The target is a leucine-rich repeat domain-containing protein from Longimicrobium terrae.

Target sequence: MDPDEFGGTLVRISGLDEAAALSPDTEGVFVSAPSEALFATLAARLPGLRHIITDGNTGGVTDAAVAHLAALGSLETLDLEWSAITDASLAVLAGLPALQWVDLGSVAAVTAEGLNALRAARPNLEIET

Starting minibinder sequence: MKYKRKLKMLMIKLIWSIPISEELRGMSIDEKVDYIIEKHGASDDKRMKLILKVLSEFVKEEVKKGEDYTYEEIEELFREFIKKAEEVLKKQ

In silico complex, binder last:
Amino acid sequence: MDPDEFGGTLVRISGLDEAAALSPDTEGVFVSAPSEALFATLAARLPGLRHIITDGNTGGVTDAAVAHLAALGSLETLDLEWSAITDASLAVLAGLPALQWVDLGSVAAVTAEGLNALRAARPNLEIET
Amino acid sequence: MKYKRKLKMLMIKLIWSIPISEELRGMSIDEKVDYIIEKHGASDDKRMKLILKVLSEFVKEEVKKGEDYTYEEIEELFREFIKKAEEVLKKQ
């Protein structure tokens, strides 16, 4: 498979009600203005989720939000650009066994030291910065 | 083309974010496209900058149609964009 293509399809959601209504077989989502509550809902309802893309309005995505994603053993694609996470979340990302691609661009609280540690722990993970 | 995943992410953001973003309220379509590309696509790479210019022009035409695109339709648009971007790169 072309490494630049997503497997499956994406469903656009913008709130908890839409997240709660998703088919459990949903493989990917595009999330407007994600929050901790939204990530918690996705992780609880969609254990097979492969892709989380965002609209970049990610100021509500903190380490607490990312902690909910630790249970997503199939997650391949994760968009955290412009989020409020710190190096603490990078340990969660390192433990996501299927993760292939993560966008950490413009994440002010992630350090070069943290990124280098993530690259060392996951040499095949593609990290956008 | 090397940047496809990032470019596809950027096209998805452009197509699906512009109609609903409060952050962009009051901007023209062209201004919204430029804002999103600058925020999410900024690059010092000459090839990427040229590709982003093609993406900007391509999406400005599509978003002005006012259609509510499905993901499958976005994927088709992305394939069309990639062909156009490859043609432009060959002329360099």

All structures here are predicted, and every verdict on binding is computed from them rather than measured.

The first variant carries Lys39Val in the binder's second helix, where lysine hydrogen-bonds to the backbone of target Gly56, packs against target Trp82 and reaches it with a main-chain hydrogen bond. The substitution is predicted to be harmless, and the starting design remains the parent. Valine keeps both Trp82 contacts, suggesting that the lost Gly56 bond is dispensable.

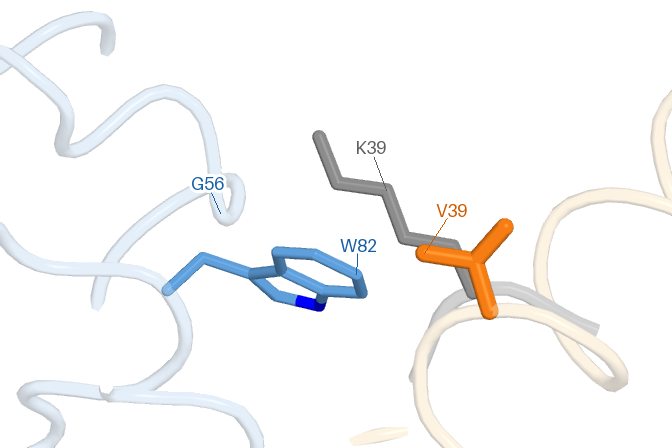
Lys39Val beside target Gly56 and Trp82, with the old side chain gray, the new one orange and target residues blue. In every panel, a dashed line is a polar contact in that particular model; a bond that most other predictions lack is treated as absent in the text.

Arg5Tyr+Lys6Asn+Met9His+Tyr71Phe alters three residues in the first helix and one in the fourth. Arg5 and Met9 lie against target Phe6 and Trp101, Met9 also meets target Ile53, Lys6 pairs with target Glu81 and Asp103, and Tyr71 rests on target Thr9 and Leu10. The calculation strongly disfavors this variant and finds no reliable binding arrangement. Removing two positive charges opposite an acidic surface may contribute, but the four effects cannot be separated.

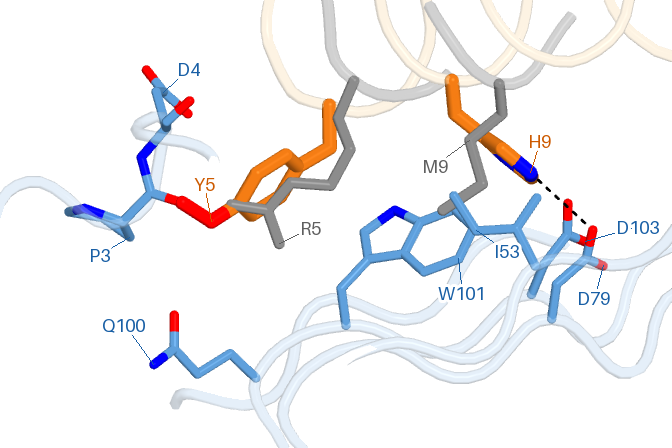
Arg5Tyr and Met9His near target Ile53, Gln100, Trp101 and Asp103.

Lys6Gln+Lys8Leu+Trp16Tyr+Ser17His again replaces the salt-bridging Lys6. Lys8 touches target Phe6, Trp16 covers target Leu10, Arg12 and Phe30, and Ser17 grazes target Phe30 and Asp55. Binding is predicted to weaken sharply. The binder shifts: Gln6 turns to target Glu128, Leu8 finds no lasting partner, Tyr16 misses Leu10, and His17 leans on Asp55. Binder Lys13 takes over the bridges to target Glu81 and Asp103 but loses its hydrogen bond to target Thr54, so the new contacts apparently fail to replace the old.

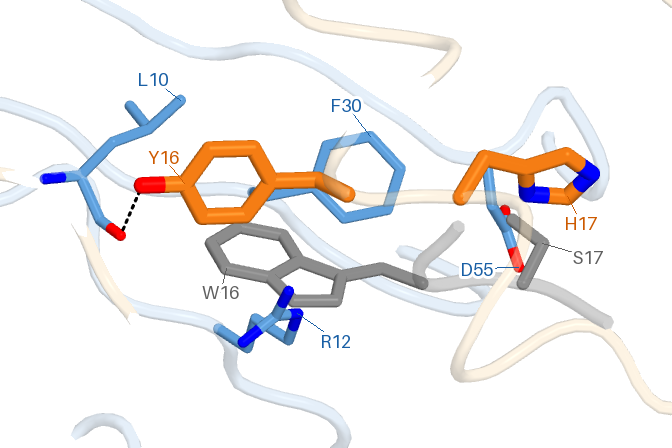
Trp16Tyr and Ser17His with target Leu10, Arg12, Phe30 and Asp55.

Ile12Val trims a first-helix side chain that sits against target Phe30. Predicted binding is essentially unchanged. Valine still reaches the ring, so isoleucine's extra carbon seems to add little.

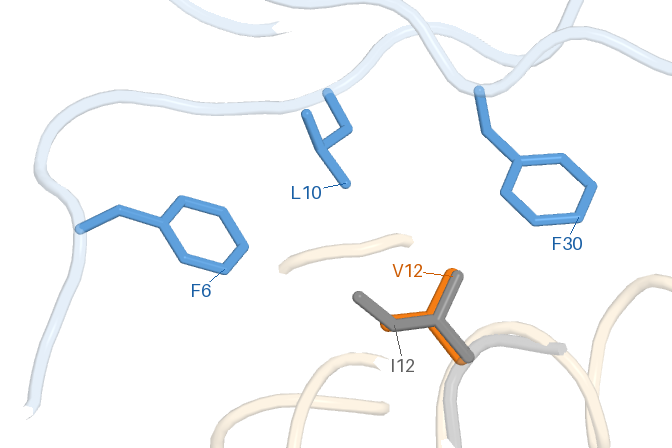
Ile12Val among target Phe6, Leu10 and Phe30.

Lys13Asn replaces a lysine that forms a salt bridge with target Asp79 and a hydrogen bond to the target's Thr54 backbone. By the model, the variant is about as likely to bind as the parent. Asparagine touches target Phe30 and Asp55 and bonds to the latter's backbone, while binder Glu23 gains a hydrogen bond to target Asn57. These contacts may offset the missing ion pair.

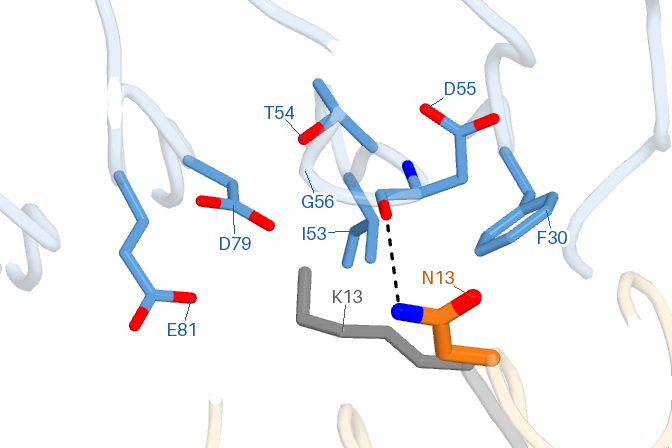
Lys13Asn near target Phe30, Thr54, Asp55 and Asp79.

Tyr71Lys exchanges the ring lying on target Thr9 and Leu10 for a flexible, charged chain. The calculation has no real preference. Lysine lies along target Phe6 and Leu10 and hydrogen-bonds to the backbone at target Phe6 and Gly8, while binder Lys8 reaches the target's Asp4 backbone. A long chain with a polar tip can apparently stand in for the ring.

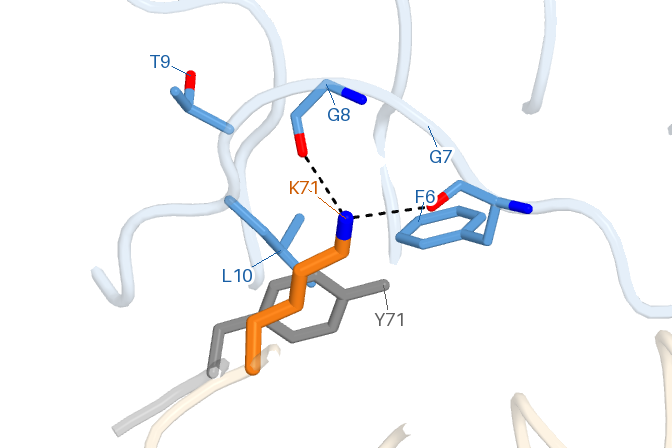
Tyr71Lys beside the target loop from Phe6 to Leu10.

Trp16Ser removes the first-helix indole that spans target Leu10, Arg12 and Phe30. This substitution is predicted to diminish binding. Serine hydrogen-bonds to Arg12 and still touches Phe30, but cannot reach Leu10. Among other adjustments, binder Ile12 slides from Phe30 toward target Phe6 and Ile53. A small polar group probably cannot replace the broad nonpolar cover of tryptophan.

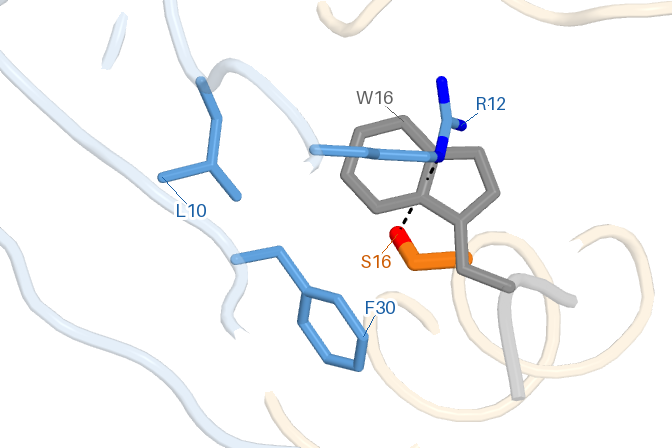
Trp16Ser facing target Leu10, Arg12 and Phe30.

Lys13Gly+Lys39Tyr+Asp68Ile+Tyr71Val touches widely separated sites. In the parent, these residues engage target Thr54 and Asp79, Gly56 and Trp82, Arg12, and Thr9 and Leu10, respectively. The variant is far less likely to bind, by the model, and has no dependable placement. Two salt bridges become impossible and glycine may loosen the first helix, though no single cause is established.

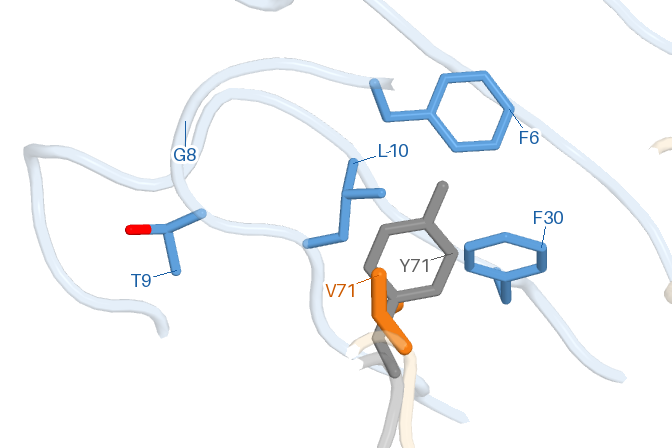
Tyr71Val near target Phe6, Thr9, Leu10 and Phe30.

In Lys2Ala+Arg5Asn+Lys13Ala+Tyr71Arg, only Lys2 has no regular partner. Arg5 lies on target Phe6 and Trp101, Lys13 holds target Thr54 and Asp79, and Tyr71 meets target Thr9 and Leu10. The combination is predicted to be very harmful, with no convincing complex. Shortening both Arg5 and Lys13 plausibly removes too much of the first helix's grip.

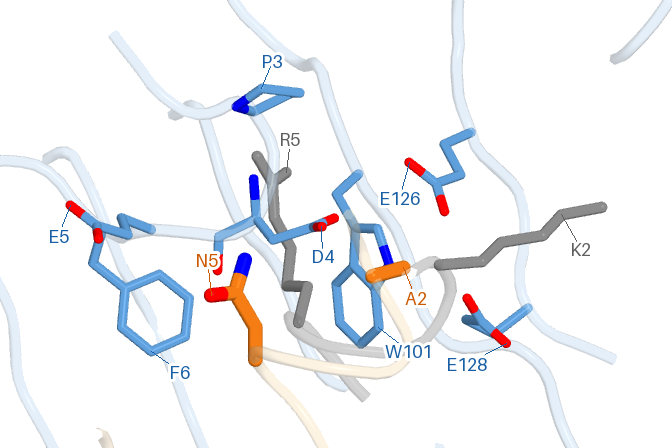
Arg5Asn and Lys2Ala, overlaid on the parent's pose, near target Asp4, Phe6, Trp101 and Glu126.

Lys2Ile+Lys6Gly+Met9Ile+Lys13Glu changes the free Lys2, the two lysines paired with target Glu81, Asp103 and Asp79, and the methionine among target Phe6, Ile53 and Trp101. A large loss of binding is predicted, and the binder's position is uncertain. Glutamate at position 13 would face acidic Asp79 just as the Lys6 bridges disappear, making charge mismatch a reasonable suspect.

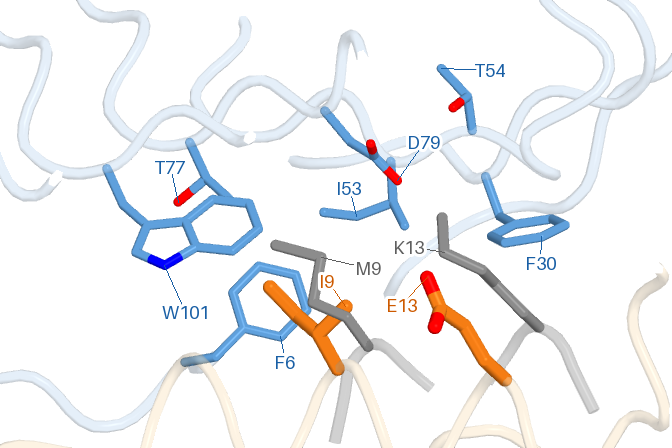
Met9Ile and Lys13Glu near target Phe6, Ile53, Asp79 and Trp101.

Lys39Leu returns to the lysine beside target Gly56 and Trp82. The calculation disfavors it. Leucine keeps the same Trp82 contacts as the tolerated valine and loses the same Gly56 bond, so the contacts do not explain the difference.

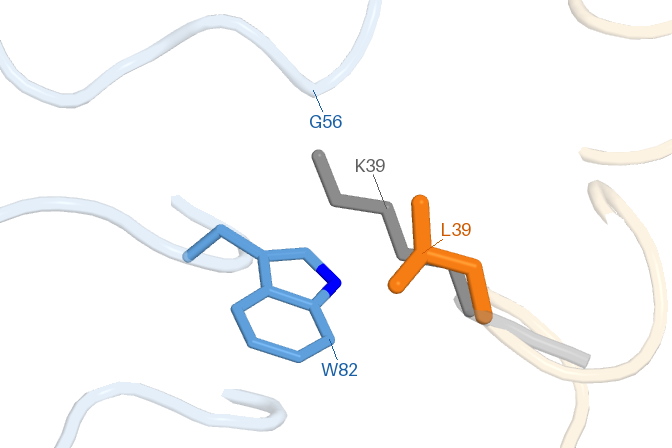
Lys39Leu beside target Gly56 and Trp82.

Ile12Phe enlarges the side chain resting on target Phe30. The predicted effect is neutral. The new ring also reaches target Phe6 and Leu10, and binder Lys13 picks up target Asp55. Together with the valine result, this suggests a nonpolar site that accepts several sizes without rewarding extra contact.

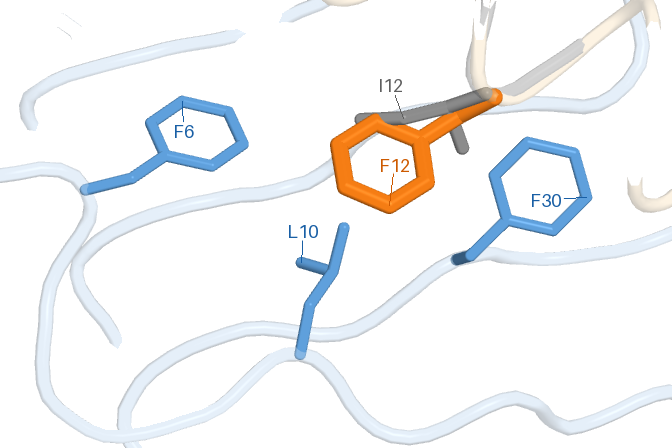
Ile12Phe among target Phe6, Leu10 and Phe30.

Lys2Glu reverses a charge near the binder's N-terminus, where lysine makes no lasting target contact. It is predicted to be harmless. Glutamate is equally unengaged, probably too distant for its charge to matter.

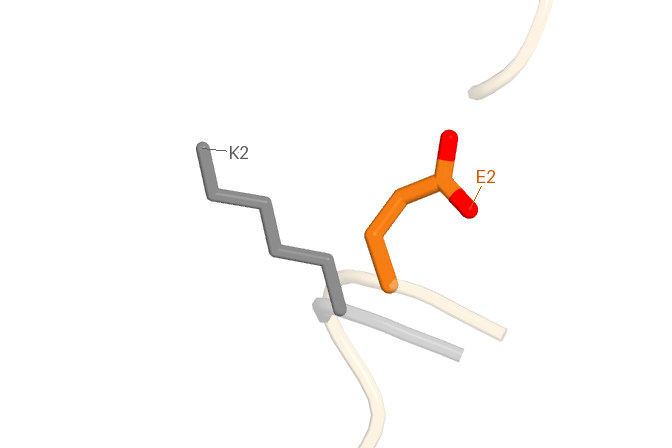
Lys2Glu, with no target residue close enough to be drawn.

Met9Ala cuts the side chain contacting target Phe6, Ile53 and Trp101 down to a methyl group. This is predicted to strengthen binding, and the variant becomes the parent. Alanine touches only Ile53, but its neighbors gain: binder Arg5 adds a hydrogen bond to target Gln100 and a salt bridge to target Glu126, and binder Ile12 reaches Phe6. The smaller residue may let the helix settle more favorably. The histidine and isoleucine variants fit that reading, although both carried other substitutions.

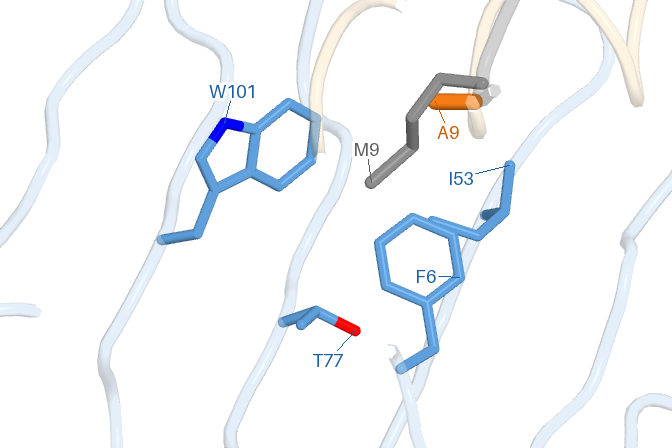
Met9Ala facing target Phe6, Ile53 and Trp101.

Ala9Lys+Ile12Tyr+Lys39Tyr+His40Tyr acts on both of the first two helices. Ala9 touches target Ile53, Ile12 meets target Phe6 and Phe30, Lys39 holds target Trp82, and His40 packs against target Gly56 and Glu81, hydrogen-bonding to the latter. The variant is heavily disfavored by the calculation, which yields no trustworthy docking. A long, charged residue may crowd the nonpolar site at position 9, but the three tyrosines could also be responsible.

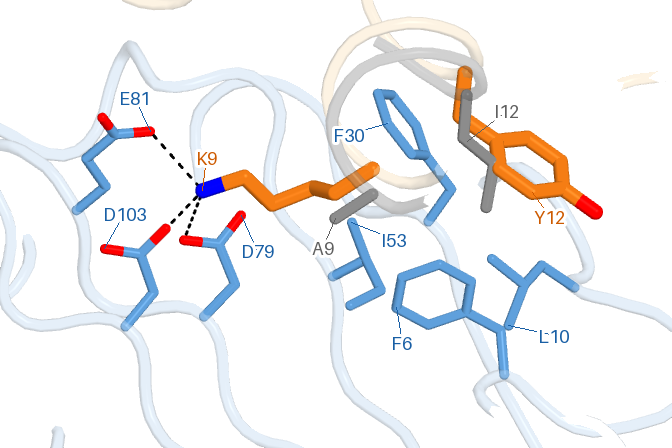
Ala9Lys and Ile12Tyr near target Phe6, Leu10, Phe30 and Ile53.

Glu23Ala shortens a binder loop residue that only brushes target Asn57. Predicted binding stays about level, so the Met9Ala design remains the parent. Alanine makes no regular contact, suggesting that this peripheral touch contributes little.

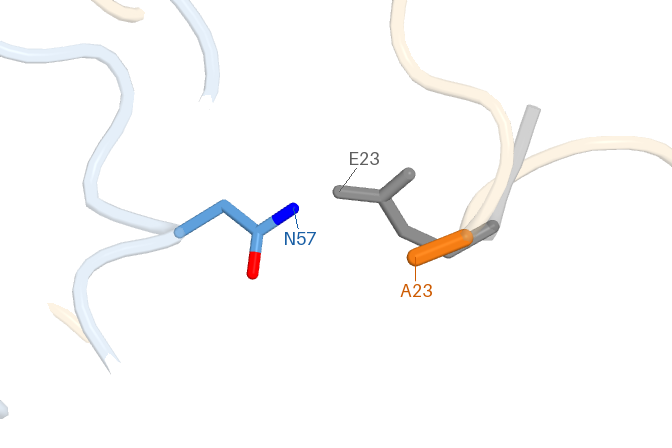
Glu23Ala near target Asn57.

Lys8Met+Ser17Thr+Glu38Lys+Ser43Thr combines two interface positions with two that have no steady partner. Lys8 lies on target Phe6, and Ser17 skims target Phe30 and Asp55. The set is predicted to boost binding, and all four substitutions are kept. Met8 retains the Phe6 contact, Thr17 now packs against Phe30 and Asp55, and Lys38 and Thr43 remain unengaged. Binder Ala9 loses target Ile53 and instead touches Phe6. Better nonpolar packing may help, as may the Glu38Lys charge reversal given an acidic target, but no substitution can be credited alone.

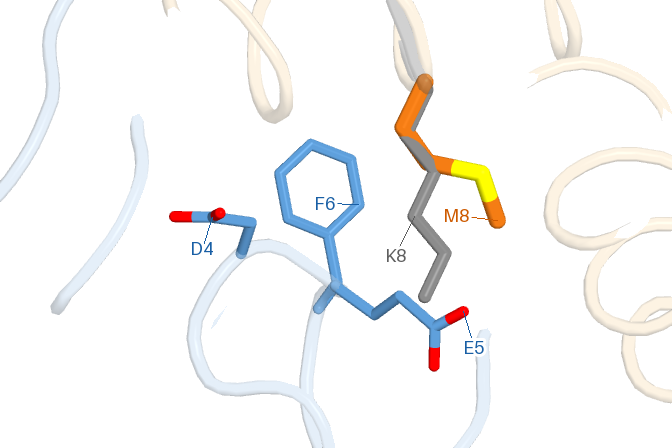
Lys8Met beside target Asp4, Glu5 and Phe6.

The best design therefore carries Lys8Met+Met9Ala+Ser17Thr+Glu38Lys+Ser43Thr. Its interface is modelled with confidence, and it is predicted to bind much better than the starting design.

Final sequence: MKYKRKLMALMIKLIWTIPISEELRGMSIDEKVDYIIKKHGATDDKRMKLILKVLSEFVKEEVKKGEDYTYEEIEELFREFIKKAEEVLKKQ

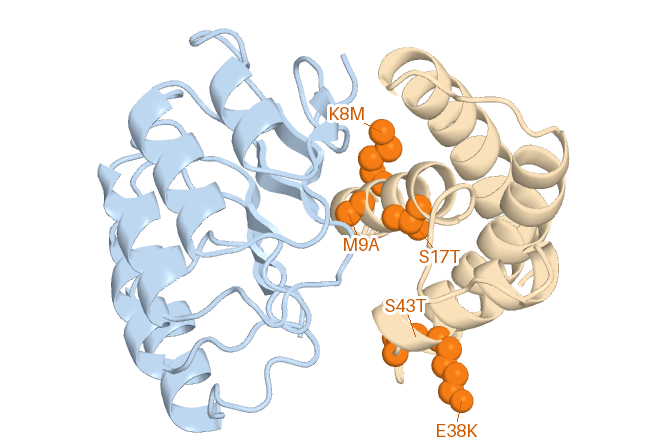
The final complex, with the target pale blue, the binder pale orange and side chains that differ from the start as orange spheres.

For this target, the predictions favor a first helix that covers a nonpolar patch and presents positive charges to the surrounding acids. Binder Trp16 supplies a broad ring over target Leu10, Arg12 and Phe30. Position 9 does best with a small side chain, while position 12 accepts valine, isoleucine or phenylalanine. Met8 and Thr17 complete the cover over target Phe6 and Phe30, though their support comes only as part of a set.

Around this patch, binder Lys4 pairs with target Asp2 and Asp4, Arg5 with target Glu126, Lys6 with target Glu81 and Asp103, and Lys13 with target Asp79, although asparagine also serves at position 13. Farther out, binder Lys39 and His40 hold target Trp82 and Glu81, binder Asp68 and Arg79 pair with target Arg12 and Glu5, and position 71 suits tyrosine or lysine against the target's N-terminal loop.

The predictions argue against serine at position 16, leucine at 39 and a return to bulk at 9. Every variant that replaces Arg5 or Lys6 is also strongly disfavored, though always alongside other substitutions, so keeping both is the cautious choice.